Q: The target is a DUF5615 domain-containing protein, with this sequence: MRFLIDADLPYSLADILSRYGHEAIRVRDTLGSATDEEVFDYANRNECIVVTRDLGFAEDFMKKRGFGLLLVRLPYYFTANRIKKIFVEFLKEVNINELVNSITVLELGRYRIKKLLTP

The binder is a nanobody that starts from this sequence: QVQLVESGGGLVQAGGSLRLSCAASGYTSDIFYMGWYRQAPGKERELVAGIYIRRGTTYYADSVKGRFTISRDNAKNTVYLQMNSLKPEDTAVYYCAARTFGYKPKEYWGQGTQVTVSS

A model of the two together, with the target as the first chain:
């Protein structure tokens, strides 16, 4: 699976995804100071799961029915290390193919999946 | 504009097979996704299968996994739905849909093709 990681998340999430055999692209490294439109278009053209903490972007992504998005909804005061541990546990539990055609919300102790290409 | 034309529907006995085709014409360069939906009388339309054009990532509804296969012609702009082990519950009008790239993606629908599975 290919992932596009927003700049508001720990850089080490890309390394974790790579260790699980995925392609990981950071928005900052590939797109620089991209607009929401540019991020959305890049992710869909390249079939990337967007990983973000931005609720507004996620809501717009859902309305536009993009390729797939993982919304990280963890307390702002969590350390990068704590976020990484939660992310590792998520990757052990999730069927990665369920991230396609969905918005997945990662919370402490659970995740929820909503499909995008429904009638 | 994009036009979608479905074909391959018909009457088949339970356990049989059909192959649906969806040909896209017109301005097709911005299509990033093509999919099959179905609607039985008195029921809501449901997503059956989809394919993302760039990398060929596929999606299937749980009710059809292992029985249906979506594929794309290498010449582009045509997708197929191979339907095996058909059941009476698969009886529906099958619609092809396409979505385009961009911040304001467009959605196009075919007119539908009837599939009837007799017991």
């Amino acid at each position: 699976m290919r992932f596009l990681i927003d700049a508001d998340l720990p850089y080490s999430l890309a390394d974790i995804l790579s260790r699980y055999g995925h392609e990981a692209i950071r928005v900052r490294d590939t797109l620089g100071s991209a607009t929401d439109e540019e991020v959305f278009d890049y992710a869909n053209r390249n079939e990337c799961i967007v990983v973000t903490r931005d609720l507004g972007f996620a809501e717009d992504f859902m309305k536009k029915r993009g390729f797939g998005l993982l919304l990280v909804r963890l307390p702002y005061y969590f350390t990068a290390n704590r976020i990484k541990k939660i992310f590792v546990e998520f990757l052990k539990e999730v069927n990665i193919n369920e991230l396609v055609n969905s918005i997945t919300v990662l919370e402490l102790g659970r995740y929820r999946i909503k499909k995008l290409l429904t009638p | 504009q994009v036009q979608l034309v479905e074909s391959g529907g018909g009457l088949v006995q339970a356990g049989g097979s059909l192959r649906l085709s969806c040909a896209a014409s017109g301005y097709t360069s911005d299509i990033f996704y093509m999919g099959w939906y179905r609607q039985a009388p008195g029921k809501e339309r449901e997503l059956v299968a989809g394919i993302y054009i760039r990398r060929g990532t596929t999606y299937y509804a749980d009710s059809v996994k292992g029985r249906f296969t979506i594929s794309r012609d290498n010449a582009k702009n045509t997708v197929y739905l191979q339907m095996n082990s058909l059941k009476p519950e698969d009886t529906a009008v099958y619609y092809c849909a396409a979505r385009t790239f961009g911040y304001k993606p467009k959605e196009y629908w075919g007119q539908g093709t009837q599939v009837t599975v007799s017991s």

Where do they meet?

A: The nanobody's three binding loops, CDR1 to CDR3, cover a patch that includes the target's helical Asn44, Arg45 and Lys64 and its loop residues Glu47, Arg65, Phe67 and Val100. The framework rests against target Leu117 and Pro119. Numbering is sequential along each chain and follows no antibody scheme. The structures, and every verdict on whether a substitution helps or harms binding, are computed rather than measured. Each candidate is compared with the template, the best design so far.

Q: What happens with threonine in place of Phe101, in CDR3?

A: This candidate is predicted to bind better and becomes the template. The phenylalanine lies against target Arg45, whereas threonine only grazes target Asn44, and binder Arg55 loses a salt bridge to target Glu23. A small polar residue may suit this polar helix, but the contacts alone do not explain the gain.

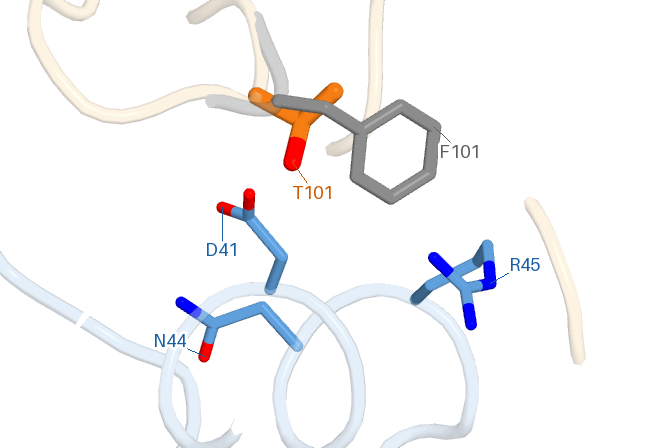
Threonine (orange) in place of Phe101 (gray), with target Asp41, Asn44 and Arg45 (blue). In every panel, a dashed line is a polar contact in that particular model; the discussion ignores those that don't recur across predictions.

Q: And serine in place of Arg55, in CDR2?

A: The calculation strongly disfavors it. Arg55 packs against target Arg2 and Glu47 and has a backbone hydrogen bond to the latter. Serine removes a positive charge near Arg2, but probably gives up packing and attraction to Glu47. The candidate has no reliable modelled pose, so this is an inference from the template.

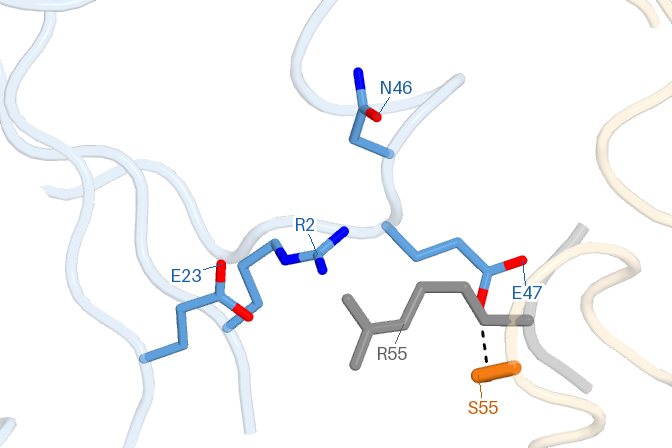
Serine in place of Arg55, with target Arg2, Glu23, Asn46 and Glu47.

Q: What about leucine in place of Gly102, in CDR3?

A: Predicted binding is worse. The glycine just brushes target Phe40 and Asp41, and the leucine's position is uncertain. There may be little room beside that helix, or the loop may need glycine's backbone freedom.

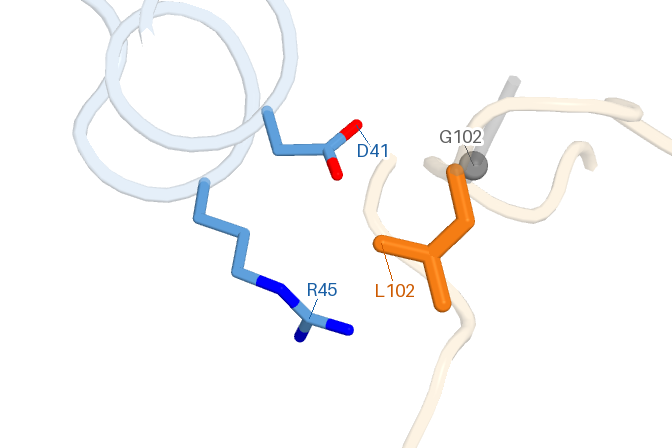
Leucine in place of Gly102, with target Asp41 and Arg45.

Q: How does arginine in place of Tyr52, in CDR2, fare?

A: It is predicted to bind far worse. The tyrosine ring sits against target Glu47, Phe67 and Val100. Arginine could in principle pair with the glutamate, but no dependable pose emerges, and a flexible, charged chain probably suits the two hydrophobic neighbors poorly.

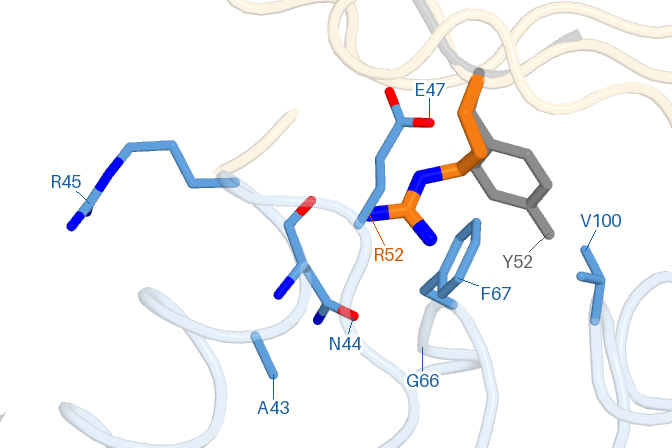
Arginine in place of Tyr52, overlaid on the template's pose, with target Glu47, Phe67 and Val100.

Q: In CDR1, what does methionine in place of Phe32 do?

A: It is disfavored by the calculation. Phe32 touches target Asn44 and Arg65 only lightly, and methionine cannot be placed with confidence, so the contacts explain little. The rigid ring may help shape the loop.

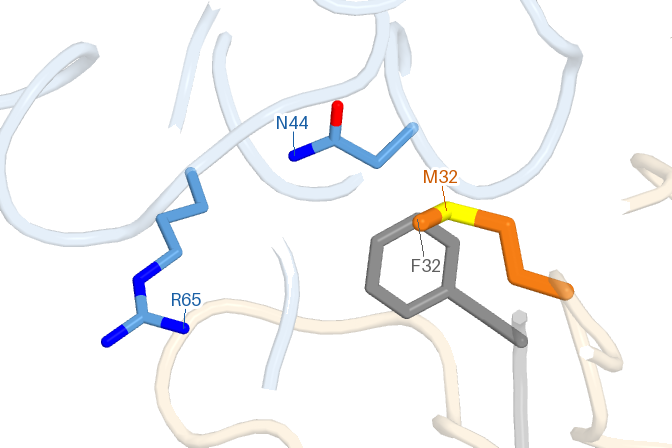
Methionine in place of Phe32, with target Asn44 and Arg65.

Q: Suppose a candidate has aspartate in place of Arg55 and histidine in place of Tyr103?

A: The pair is predicted to bind much worse. It puts at risk both Arg55's contacts with target Arg2 and Glu47 and the packing of Tyr103, in CDR3, against target Glu37 and Lys64. Aspartate might repel Glu47, but the pose is uncertain and the two effects cannot be separated.

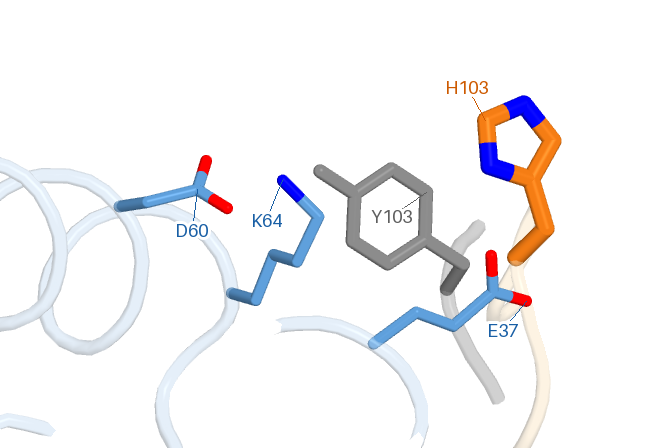
Histidine in place of Tyr103, overlaid on the template's pose, with target Glu37, Asp60 and Lys64.

Q: What about threonine in place of Arg55?

A: The calculation disfavors it. Its contacts are unresolved, but like serine it is short and neutral, and probably cannot reproduce arginine's reach across target Arg2 and Glu47.

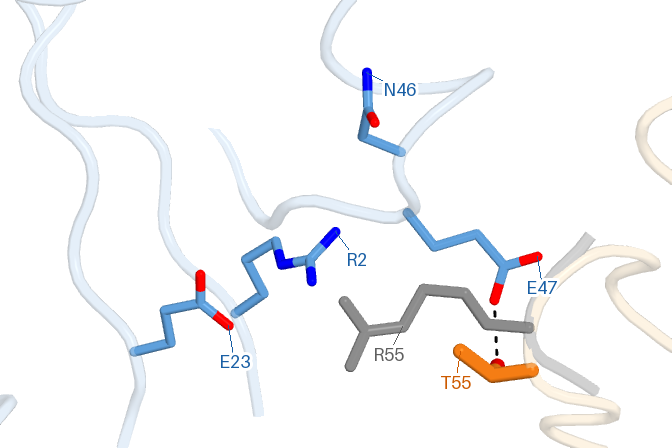
Threonine in place of Arg55, with target Arg2, Glu23, Asn46 and Glu47.

Q: And aspartate in place of Tyr52?

A: Binding is predicted to be far worse. No trustworthy pose results, but the substitution removes the ring from target Phe67 and Val100 and would likely bring a negative charge close to target Glu47.

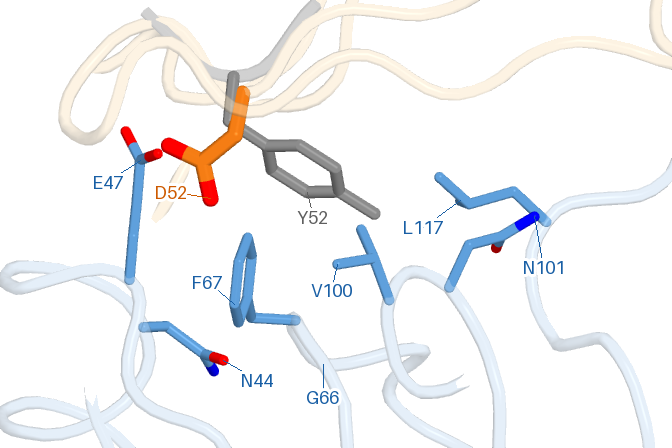
Aspartate in place of Tyr52, overlaid on the template's pose, with target Glu47, Phe67 and Val100.

Q: How does leucine in place of Phe32 compare with the template?

A: It is predicted to bind worse. Whether it keeps the faint contacts with target Asn44 and Arg65 is unclear. Taken with methionine, it suggests that hydrophobicity alone does not replace the flat ring.

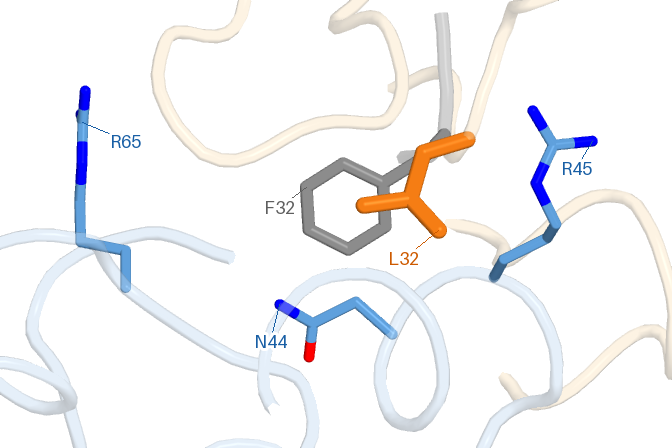
Leucine in place of Phe32, with target Asn44, Arg45 and Arg65.

Q: What comes of tyrosine in place of Pro105, in CDR3?

A: This substitution is disfavored by the calculation. Proline rests on target Lys64 and restricts its own loop's backbone. Tyrosine, which has no settled placement, may loosen the loop or be too bulky.

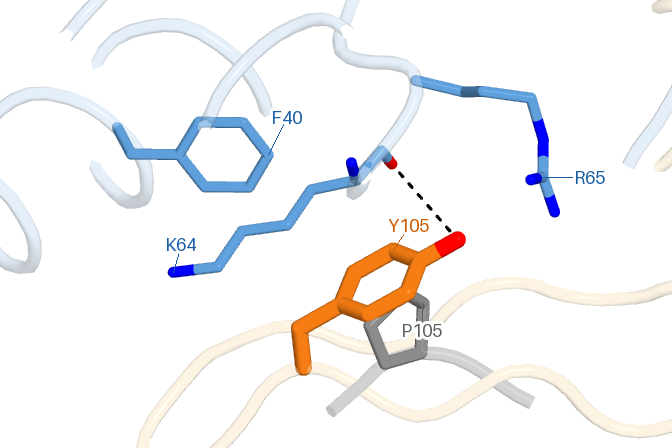
Tyrosine in place of Pro105, with target Phe40, Lys64 and Arg65.

Q: And aspartate in place of Tyr59, together with methionine in place of Arg99?

A: The calculation strongly disfavors the combination. Tyr59, in CDR2, lies against target Asn101 and Lys115. Arg99, in CDR3, hydrogen-bonds to the backbone of target Lys64 and leans on target Arg65 despite their like charges. Methionine's side chain cannot donate that bond, but the pose is unreliable and either substitution could be responsible.

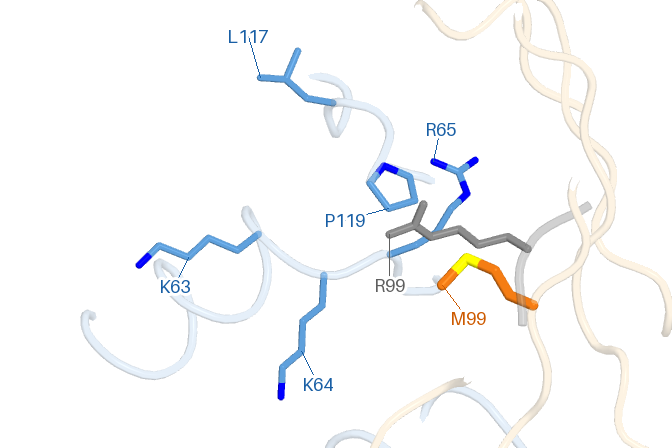
Methionine in place of Arg99, with target Lys63, Lys64 and Arg65.

Q: What does histidine in place of Tyr52 give?

A: A candidate predicted to bind much worse. Histidine keeps a ring, but a smaller, more polar one that may cover target Phe67 and Val100 poorly. Where it would sit remains uncertain.

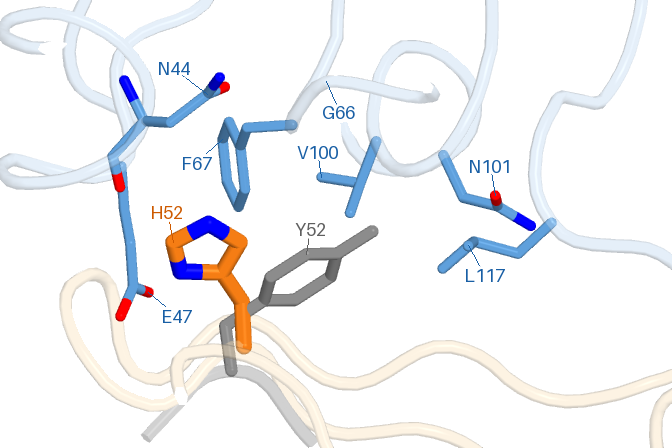
Histidine in place of Tyr52, overlaid on the template's pose, with target Glu47, Phe67 and Val100.

Q: What about tryptophan in place of Glu107, in CDR3?

A: It is heavily disfavored by the calculation. Glu107 forms a salt bridge with target Arg65, which neutral tryptophan cannot make. Without a credible pose, the lost charge pair is a likely cause, though added bulk could contribute.

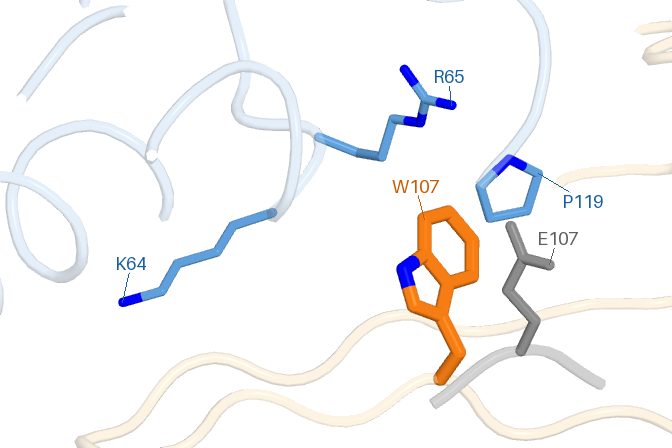
Tryptophan in place of Glu107, with target Lys64, Arg65 and Pro119.

Q: And aspartate in place of Phe32?

A: Predicted binding is far worse. Target Arg65 is near the original ring, yet no convincing pose pairs aspartate with it. The penalty exceeds those for methionine and leucine, suggesting that nonpolar bulk matters here as well as shape.

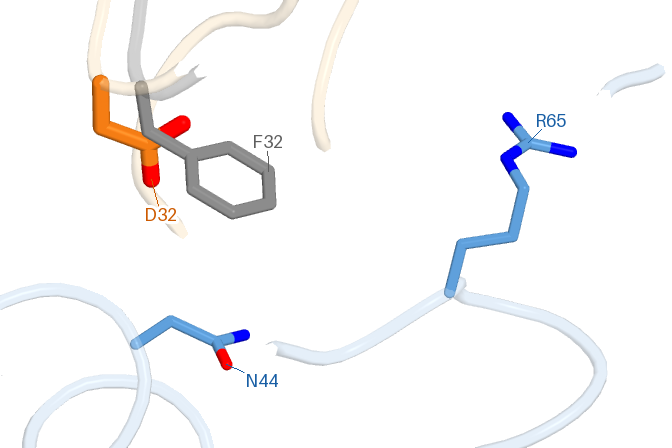
Aspartate in place of Phe32, with target Asn44 and Arg65.

Q: How about phenylalanine in place of Tyr52, with serine in place of Arg55?

A: Together they are predicted to bind far worse. Both original residues contact target Glu47, and the new arrangement is unresolved. Serine alone is already strongly disfavored, so this says little about phenylalanine.

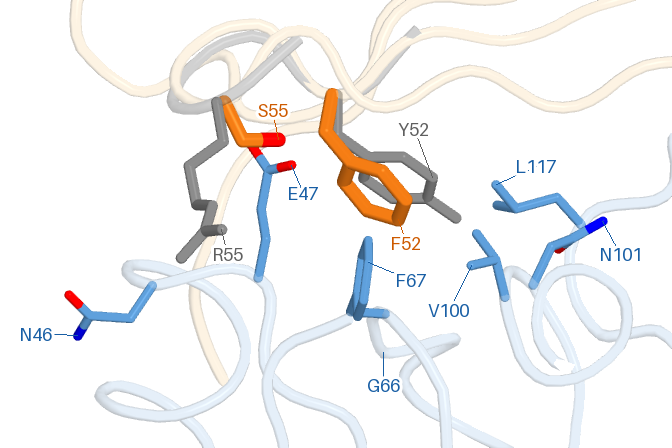
Phenylalanine in place of Tyr52 and serine in place of Arg55, overlaid on the template's pose, with target Asn46, Glu47, Phe67 and Val100.

Q: What happens with serine in place of Ile53, in CDR2?

A: The calculation disfavors it. Ile53 only skims target Glu47 and serine's placement is doubtful, so direct contacts offer no clear reason. Isoleucine may support the loop that presents binder residues 52 to 55.

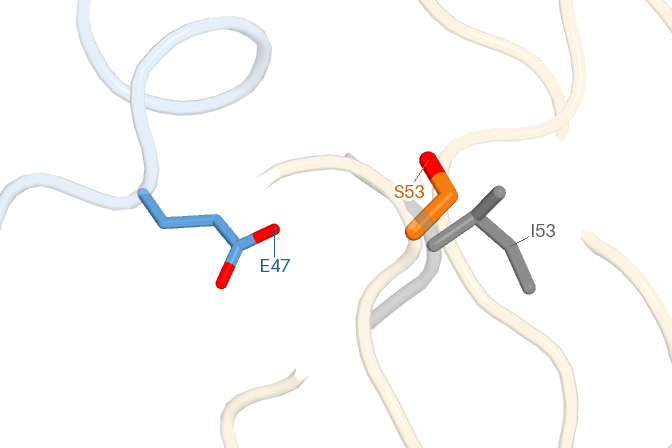
Serine in place of Ile53, with target Glu47.

Q: And phenylalanine in place of Tyr52, alone?

A: It is predicted to bind far better, and joins Thr101 in the template. The ring keeps its packing against target Glu47, Phe67 and Val100 and adds target Asn101. Since arginine, aspartate and histidine all fare badly, the site seems to prefer a nonpolar ring, and tyrosine's hydroxyl may be awkward to bury.

The wider interface shifts too. Binder Phe32 meets target Gly66, binder Tyr37 hydrogen-bonds to target Arg65, and binder Arg54 approaches the like-charged target Arg2. Binder Tyr33 and Arg45 lose their packing on target Leu117 and Pro119, respectively, and binder Thr57 loses a backbone hydrogen bond to target Glu47. The result also points to serine as the liability in the earlier pairing.

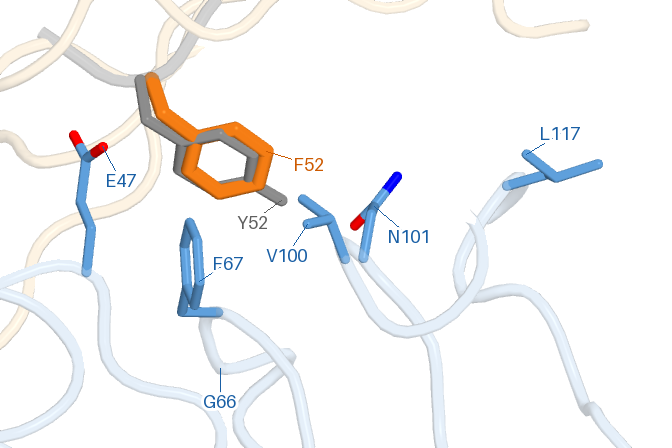
Phenylalanine in place of Tyr52, with target Glu47, Phe67, Val100 and Asn101.

Q: What about valine in place of Tyr59, with alanine in place of Lys106?

A: The calculation favors this candidate, and both substitutions enter the template. Tyr59, which by now lies on target Leu117, gives way to a valine against target Asn101. Position 106, in CDR3, has no lasting target contact with either side chain. Binder Arg45 regains target Pro119 and binder Thr57 packs against target Val100, while binder Tyr103 leaves target Glu37. Valine may let CDR2 settle closer, and losing lysine may ease repulsion from the target's basic residues, but neither can be credited separately.

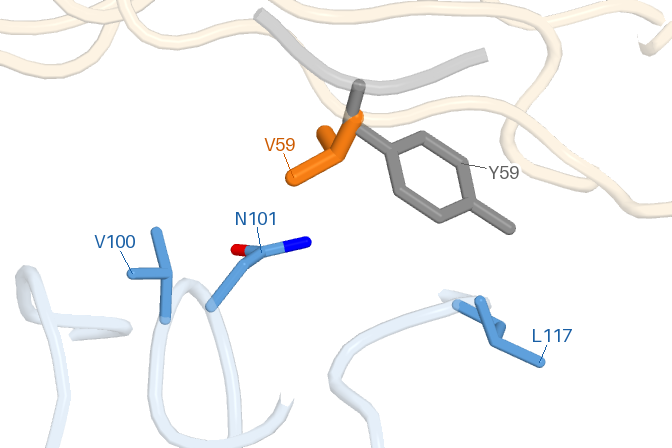
Valine in place of Tyr59, with target Val100, Asn101 and Leu117.

Q: Which design is best overall?

A: The one carrying Phe52, Val59, Thr101 and Ala106, which has a confidently modelled interface and is predicted to bind far better than the start. Its sequence is: QVQLVESGGGLVQAGGSLRLSCAASGYTSDIFYMGWYRQAPGKERELVAGIFIRRGTTVYADSVKGRFTISRDNAKNTVYLQMNSLKPEDTAVYYCAARTTGYKPAEYWGQGTQVTVSS

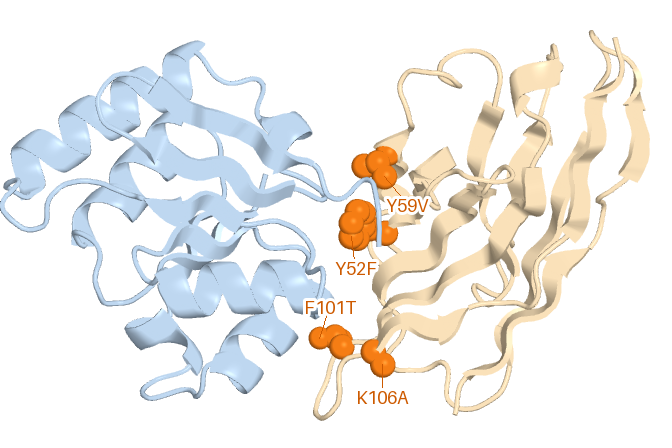
The whole final complex, with the target pale blue, the binder pale orange and the side chains that differ from the start as orange spheres.

Q: What does this target want from a binder?

A: In CDR2, the predictions favor a nonpolar aromatic ring at 52 against target Phe67 and Val100, isoleucine at 53, and a long arginine at 55 beside target Glu47. In CDR1 they favor keeping the ring of Phe32, which ends up against target Asn44 and Gly66.

In CDR3 they favor small residues facing the target helix: in the final model, Thr101 hydrogen-bonds to target Asp41 and Asn44, and Gly102 has a backbone hydrogen bond to that same aspartate. They also favor proline at 105, now against target Phe40, and an acidic residue at 107 to pair with target Arg65. The evidence for binder Val59, Ala106, Arg99 and Tyr103 comes only from paired substitutions. The framework's packing on target Leu117 and Pro119, and a salt bridge from binder Asp30 to target Arg45, are modelled but untested by substitution.

The predictions argue against charged or more polar residues at 52, short ones at 55, bulk at 102, and giving up the ring at 32 or the charge pair at 107.